Student: The target is a DRTGG domain-containing protein from Eubacteriales, possibly just one domain of it, and the binder is a 92-residue minibinder.

Target sequence: MTNLELEGLGFVPAGPVPEHEVTGGFCCDLLSWAMSRCTEGKVWFTVMGNINTVAVASLADAAAVVLCQEATWMPDALERAAQQGVALFTTDLPAYEAALVLARRLGQL

Starting binder: SLSSEDSLELIKIIYNQIKNNAKHIRYDDDFDRRLERFMRRQGVSEESVERGKEAMKLIVDNGDEGLSDDAVTAEIDALFRADPDLAFVFLQ

Modelled complex:
Amino acid sequence: MTNLELEGLGFVPAGPVPEHEVTGGFCCDLLSWAMSRCTEGKVWFTVMGNINTVAVASLADAAAVVLCQEATWMPDALERAAQQGVALFTTDLPAYEAALVLARRLGQL
Amino acid sequence: SLSSEDSLELIKIIYNQIKNNAKHIRYDDDFDRRLERFMRRQGVSEESVERGKEAMKLIVDNGDEGLSDDAVTAEIDALFRADPDLAFVFLQ
Repeated sequence: MTNLELEGLGFVPAGPVPEHEVTGGFCCDLLSWAMSRCTEGKVWFTVMGNINTVAVASLADAAAVVLCQEATWMPDALERAAQQGVALFTTDLPAYEAALVLARRLGQL
Repeated sequence: SLSSEDSLELIKIIYNQIKNNAKHIRYDDDFDRRLERFMRRQGVSEESVERGKEAMKLIVDNGDEGLSDDAVTAEIDALFRADPDLAFVFLQ
């Protein structure tokens, strides 16, 4: 599947969604930990909606970042993600429930 | 067509994360490849990518002791300051 299908799962795009293959989910709310552990094609579920998250996602070559729990993206994060080709989304779901939605679609449940 | 300032901003963010949290970073072959790809996407030349990776690896390799070794700190600084693509990381 690709990140273009994430809207159909209920994740709301926060800007442009450049097409990327999805390899799995990743949950983390610590940038230093995510720096080396978020890998290519991950859909990253987090509550950290700042430009540092976008930088780490760009480094990782993540398929998307999903901001959970009704958290909102900072304006500078939205701008930079569009420039860098990082797909950003939001959801009202907690990270665990959001990750299960993706896992079900990926046939991992 | 990103401006050089906008592109270097993300490199500076990554550099600061690595510098401040070096002991939490695992610098393996996968991280090395992703860092290389990231830097090239910012418009950094292949030569400068290698210098940038060398500098960031030195930070991670010395992270358990911190960056208290003046010689290591000077080497990292020299790699960034002397590079036309990366000198912005250290500009005031």

What is the site like?

Tutor: It is mostly helical, with a nonpolar patch around target M35, A55 and L59 and polar residues such as S32, E40 and R80. The binder meets it with helices 1 and 2 and the loop between them. All structures and binding effects here, however plausible, are computed rather than measured.

Student: I'll give mutations by binder position and call the best design so far the template. What do D to N at position 6 and F to L at position 31 do to binding?

Tutor: Predicted binding becomes far weaker. Binder D6 in helix 1 forms a salt bridge with target R80, and F31 in helix 2 rests on target M35, S36 and L59. The variant has no reliable pose, so its contacts are unknown; losing either the charge or the ring could matter.

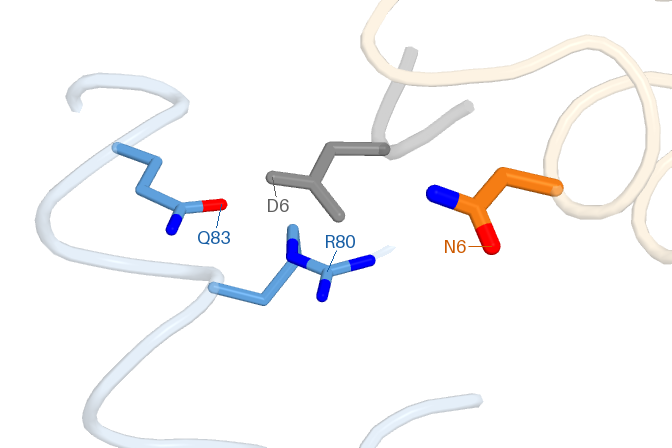
D to N at position 6 is overlaid on the template's pose near target R80 and Q83, with the old side chain gray, the new orange and target residues blue. Here and below, any dashes link polar atoms that lie close in one sampled model; some don't hold up in repeat predictions, and the text doesn't count them.

Student: Would a variant with Q to F at position 17 and N to L at position 21 bind less well than the template?

Tutor: Yes, far less well in the prediction. These helix 1 amides touch target L31, M35 and S32. Their greasier replacements yield no convincing complex, suggesting that added hydrophobicity doesn't ensure a fit.

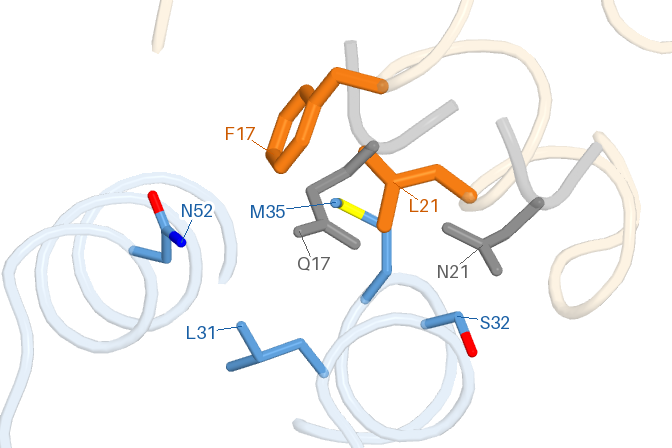
Q to F at position 17 and N to L at position 21 are overlaid near target L31, S32 and M35.

Student: For tighter binding, is I to K at position 13 with R to N at position 34 worth synthesizing?

Tutor: No, it is expected to bind far worse. Binder I13 lies against target I51, N52 and A55, while binder R34 hydrogen-bonds to the backbone of target S36. Lysine may bury a charge and asparagine may fall short, though no clear pose confirms either.

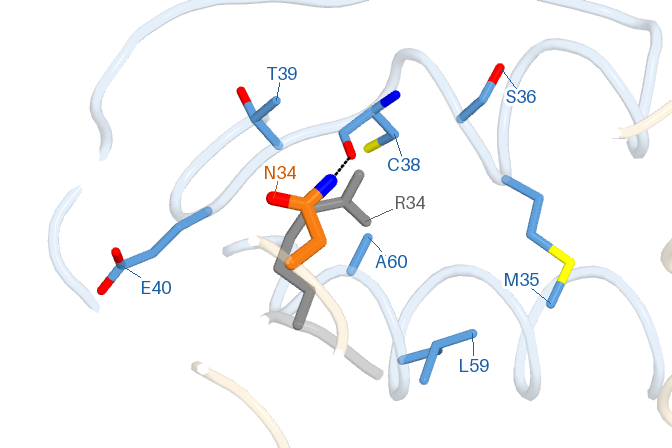
R to N at position 34 is shown with target S36, C38 and A60.

Student: Do F to L at position 38 and R to Y at position 41 reduce the binder's hold?

Tutor: Yes, the predicted hold drops sharply. In helix 2, F38 covers target S58 and L59, whereas R41 only grazes the target. Leucine may cover too little or tyrosine may crowd the edge; the variant's placement is uncertain.

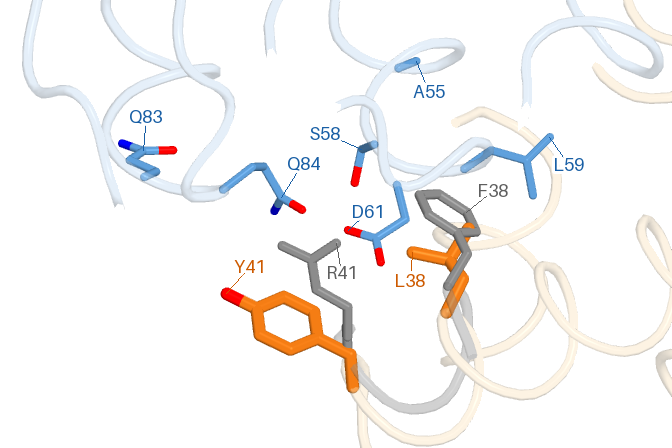
F to L at position 38 and R to Y at position 41 are overlaid near target S58, L59 and D61.

Student: What follows from N to S at position 21 and R to V at position 26?

Tutor: Computed binding is much weaker, with no settled pose. Binder N21 touches target S32, and the backbone of loop residue R26 bonds to target S36. Valine removes a like charge near target R37, but its branching might distort the loop.

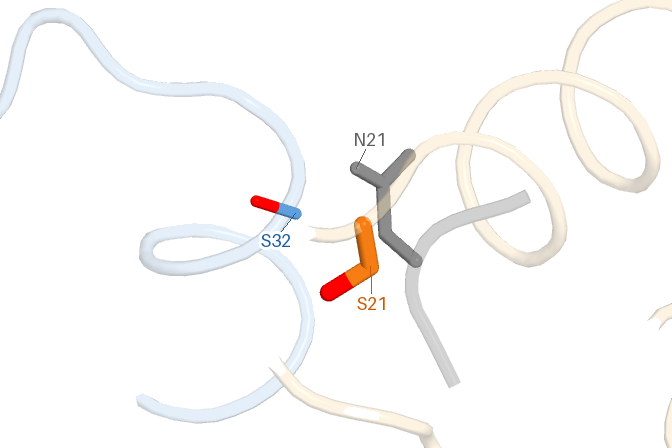
N to S at position 21 is shown beside target S32.

Student: Would E to D at position 9 with L to R at position 10 bind less well?

Tutor: Yes, far less well, as modelled. Binder E9 pairs with target R80, and L10 nestles against target A55, R80 and Q84. No dependable pose emerges, plausibly because the acid shortens while a positive charge arrives beside the target's arginine.

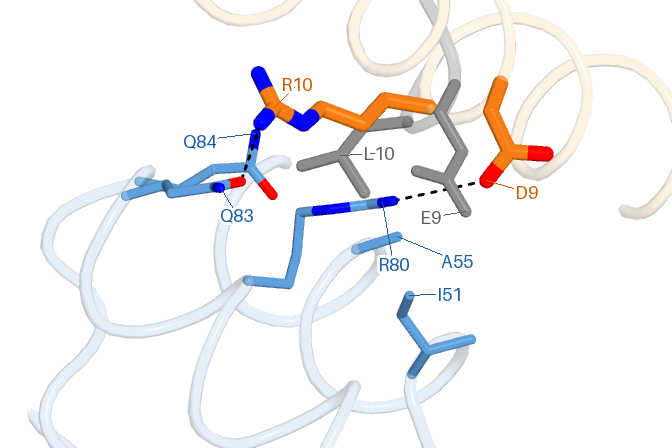
E to D at position 9 and L to R at position 10 are shown with target A55, R80 and Q84.

Student: Is D to F at position 6 with H to N at position 24 worth making?

Tutor: Likely yes: predicted binding improves, and this becomes the template. Binder N24, ending helix 1, keeps histidine's contacts with target S32 and R37, adding a hydrogen bond to S32 and packing against target W33. Binder F6 gives up the salt bridge and merely brushes target R80 and Q83. Elsewhere, binder I18 gains target M35 and binder L2 loses target Q83. The contacts point toward N24, but neither mutation is isolated.

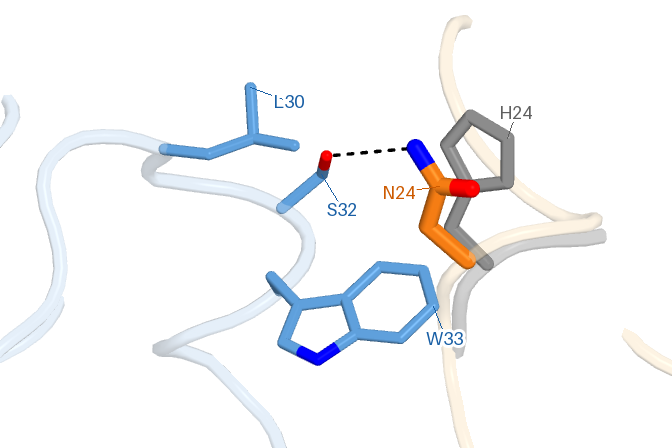
H to N at position 24 is shown with target S32 and W33.

Student: Do S to N at position 7 and E to Q at position 9 loosen the hold?

Tutor: No, the predicted hold is about the same, so the template stays. Position 7 makes no lasting contact either way. Binder Q9 replaces the salt bridge to target R80 with a hydrogen bond and packing, which may compensate.

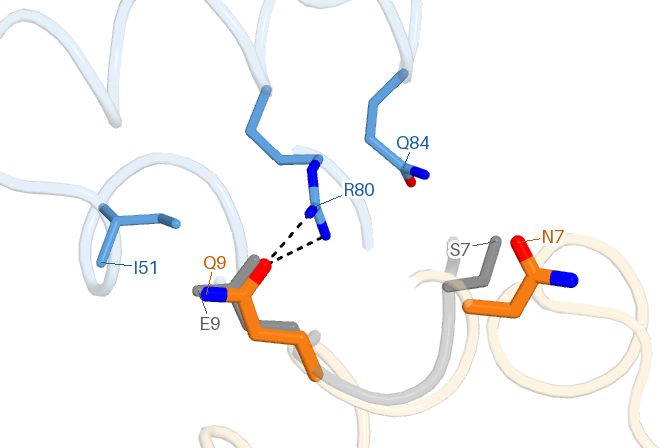
S to N at position 7 and E to Q at position 9 are shown with target I51, R80 and Q84.

Student: How do F to Y at position 6 and F to K at position 38 affect binding?

Tutor: It is predicted to weaken greatly, leaving the pose unresolved. Binder F6 hardly touches the target, whereas F38 lies on target S58 and L59. I suspect the charge placed against that leucine more than the added hydroxyl.

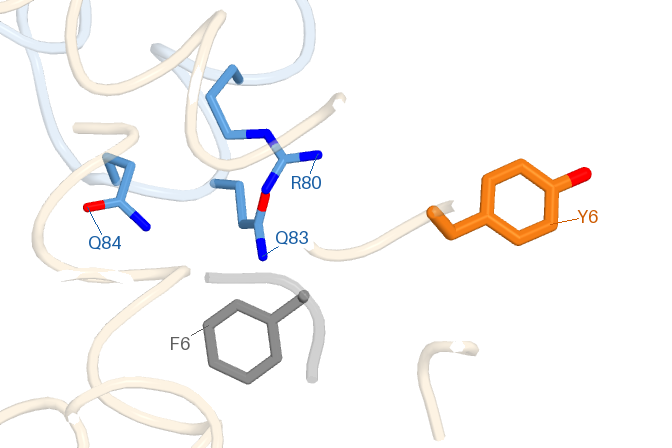
F to Y at position 6 is overlaid near target R80, Q83 and Q84.

Student: Would F to E at position 6 with F to A at position 88 bind less well?

Tutor: No, about as well by prediction, and neither is kept. Binder E6 gains a salt bridge to target R80 and a hydrogen bond to target Q83, perhaps offset by repulsion from target E79. Position 88, in helix 5, has no steady target contact.

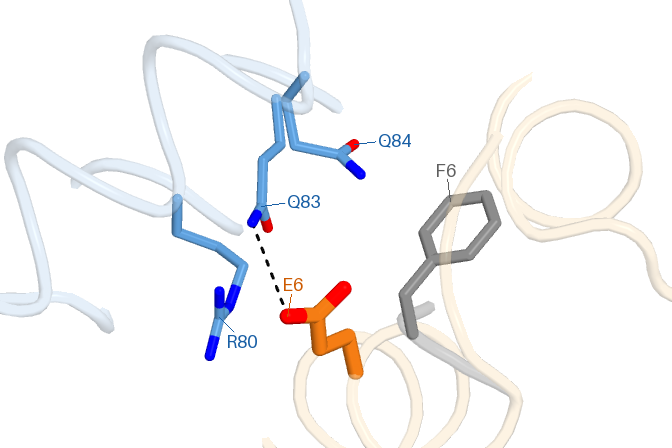
F to E at position 6 is shown with target R80 and Q83.

Student: Does R to I at position 34 with Q to H at position 42 merit synthesis?

Tutor: No, expect much worse binding. In helix 2, R34 bonds to the backbone of target S36 and C38, and Q42 to target Q84. Isoleucine's side chain cannot donate hydrogen bonds, which may explain why no credible pose appears, though histidine could contribute.

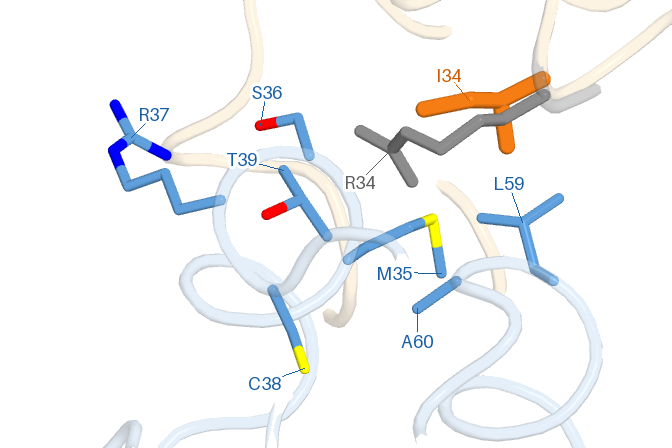
R to I at position 34 is overlaid near target S36, C38 and A60.

Student: Do R to K at position 26 and F to H at position 38 weaken the hold?

Tutor: Yes, the modelled hold falls steeply, and the placement is unclear. Lysine keeps the loop's charge and could keep its backbone bond to target S36. The likelier cause is histidine, a smaller, more polar cover for target L59.

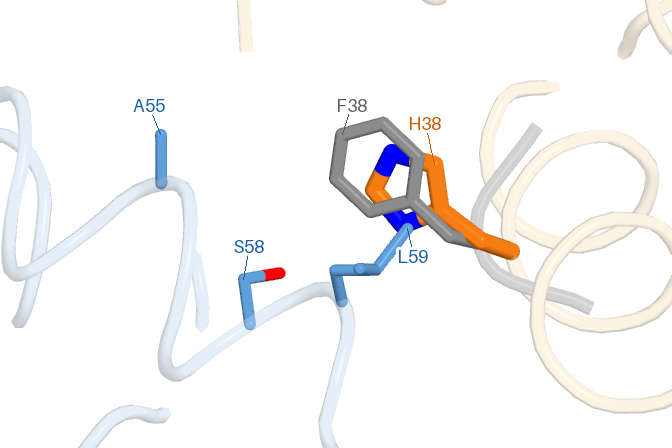
F to H at position 38 is overlaid near target S58 and L59.

Student: What happens with N to Y at position 21 and R to V at position 34?

Tutor: Predicted binding is far weaker, without a trustworthy pose. Tyrosine may be too bulky beside target S32, and valine cannot reproduce arginine's bonds to the target backbone.

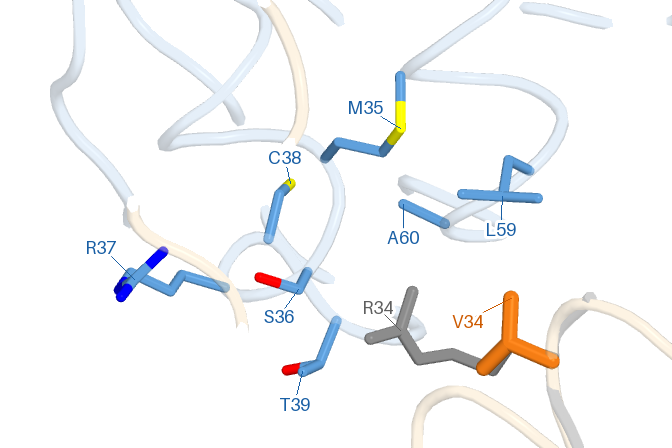
R to V at position 34 is overlaid near target S36, C38 and A60.

Student: Would L to T at position 10 with D to A at position 64 bind less well?

Tutor: No, it is predicted to bind better, and both mutations join the template. Binder T10 still touches target A55 and Q84, loses target I51 and hydrogen-bonds to target R80. Binder S3 and S7 now bond to target Q83 and binder F6 reaches target E79, although binder R34 loses its bond to target C38. The smaller threonine may let helix 1 settle closer. Position 64, in helix 3, makes no steady contact but could act indirectly.

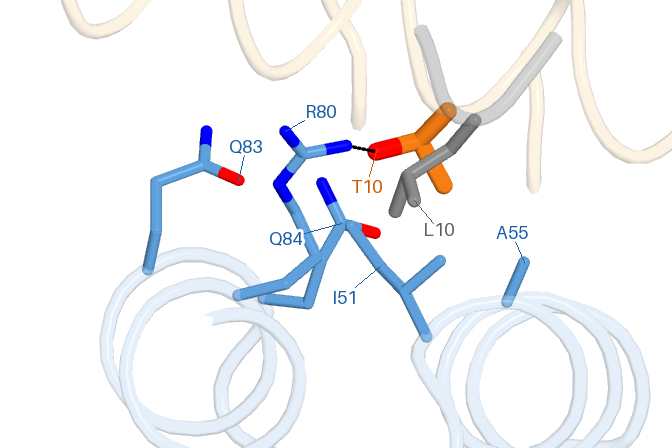
L to T at position 10 is shown with target A55, R80 and Q84.

Student: Is F to E at position 6 with I to A at position 18 worth synthesizing?

Tutor: Probably not; computed binding looks unchanged, so the template stands. Binder E6 still lies against target R80 and Q83. Binder A18 scarcely reaches target M35, but binder M56 now touches it, possibly filling in.

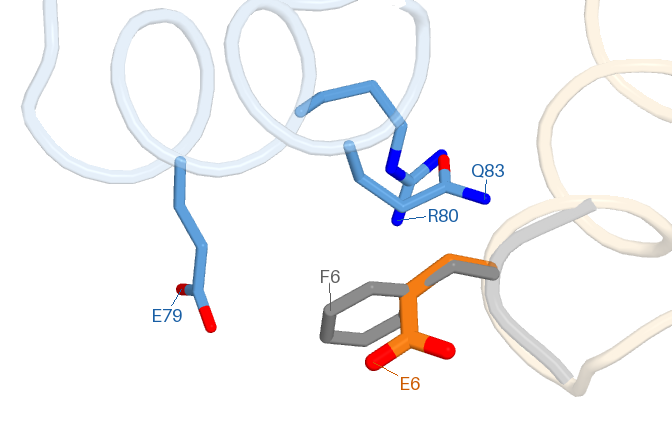
F to E at position 6 is shown with target E79, R80 and Q83.

Student: Do I to P at position 14 and D to P at position 30 reduce the hold?

Tutor: Yes, severely, in the prediction. Binder I14 sits among target M35, A55, V56 and L59, while binder D30 lies near target E40. Proline lacks a backbone NH and may disrupt either helix, consistent with the absence of a firm pose.

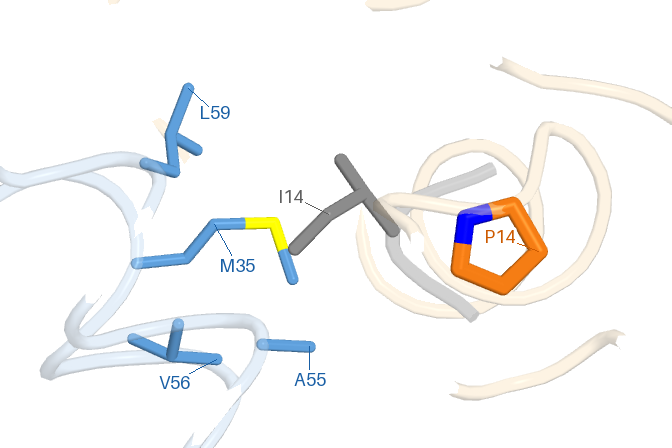
I to P at position 14 is shown with target M35, A55, V56 and L59.

Student: What is the effect of Q to N at position 17 and E to D at position 46?

Tutor: Essentially none is predicted, and neither carries forward. The shorter amide still reaches target M35, and position 46, in helix 3, has no persistent target contact with either acid.

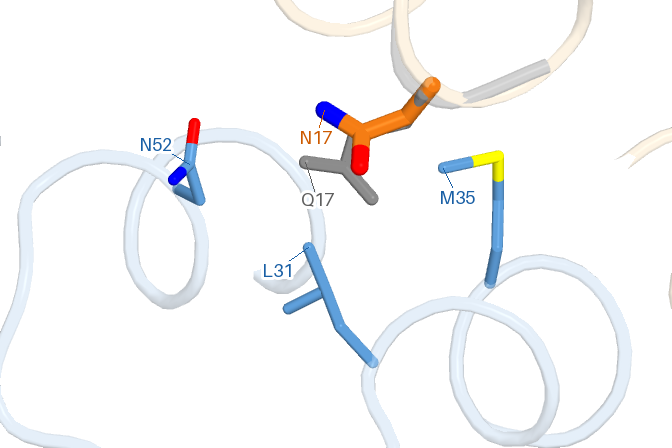
Q to N at position 17 is shown with target L31, M35 and N52.

Student: Would N to S at position 21 with A to G at position 55 bind less well?

Tutor: No, about as well as modelled, so the template remains. Serine keeps the contact with target S32, and binder position 55 stays off the interface. This casts suspicion on R to V at position 26 in the earlier pairing, although that used a different template.

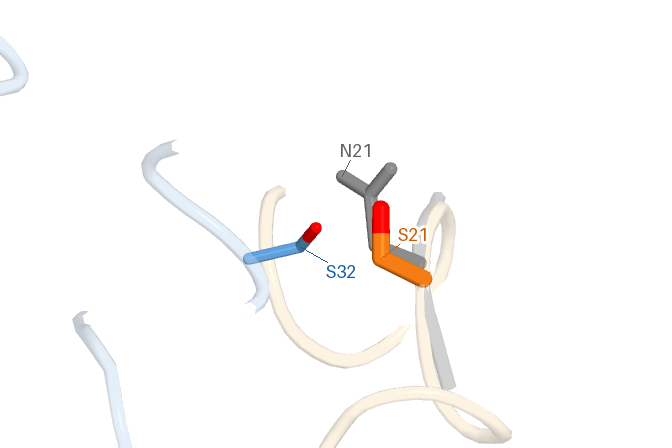
N to S at position 21 is shown beside target S32.

Student: Is E to I at position 9 with I to R at position 14 worth making?

Tutor: No, predicted binding is far worse, with no assured pose. Isoleucine cannot keep the salt bridge to target R80, and arginine would push a charge into the nonpolar patch. Since glutamine is tolerated at position 9, lost charge there seems an insufficient explanation.

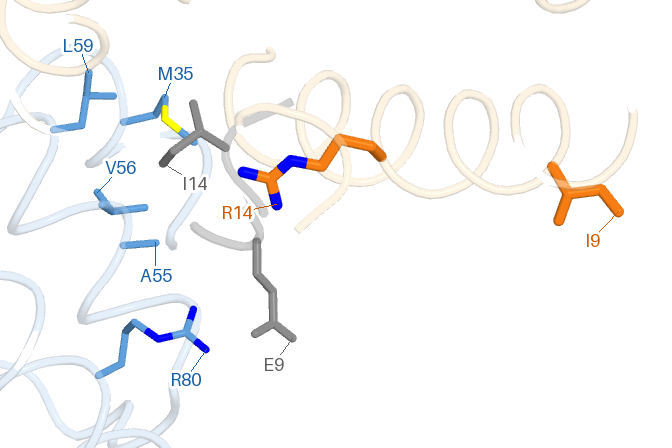
E to I at position 9 and I to R at position 14 are overlaid near target M35, L59 and R80.

Student: Which design comes out best overall?

Tutor: The one with D to F at position 6, L to T at position 10, H to N at position 24 and D to A at position 64. It is predicted to bind better than the start, with a confidently modelled interface.

Final binder: SLSSEFSLETIKIIYNQIKNNAKNIRYDDDFDRRLERFMRRQGVSEESVERGKEAMKLIVDNGAEGLSDDAVTAEIDALFRADPDLAFVFLQ

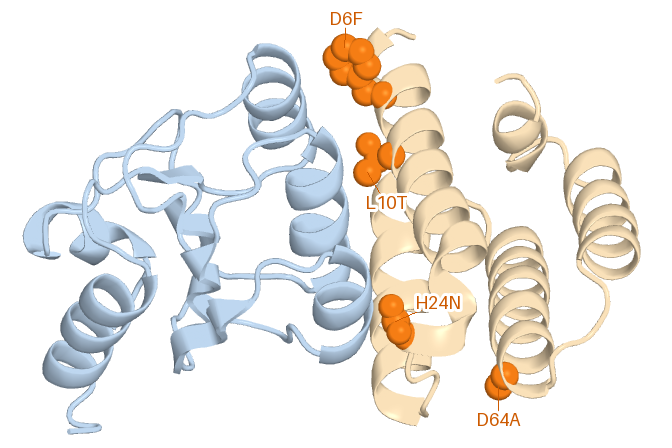
The final complex shows the target in pale blue, the binder in pale orange and the side chains that differ from the start as orange spheres.

Student: So what does this target want from a binder?

Tutor: Because the mutations come in pairs, individual roles are inferred. The predictions favor nonpolar side chains at binder I13, I14, F31 and F38, covering the patch around target M35, A55 and L59. Around them, they favor hydrogen bonding: binder T10 to target R80, binder N24 to target S32, and both the loop backbone and the long side chain of binder R34 to target S36.

Binder position 6 accepts phenylalanine or glutamate, 9 accepts glutamine, and 17 and 21 accept smaller polar residues. The predictions argue against positive charges at 10, 13, 14 or 38, smaller replacements for the rings at 31 and 38, short side chains at 34, bulky ones at 21, valine at 26, and proline in the contacting helices.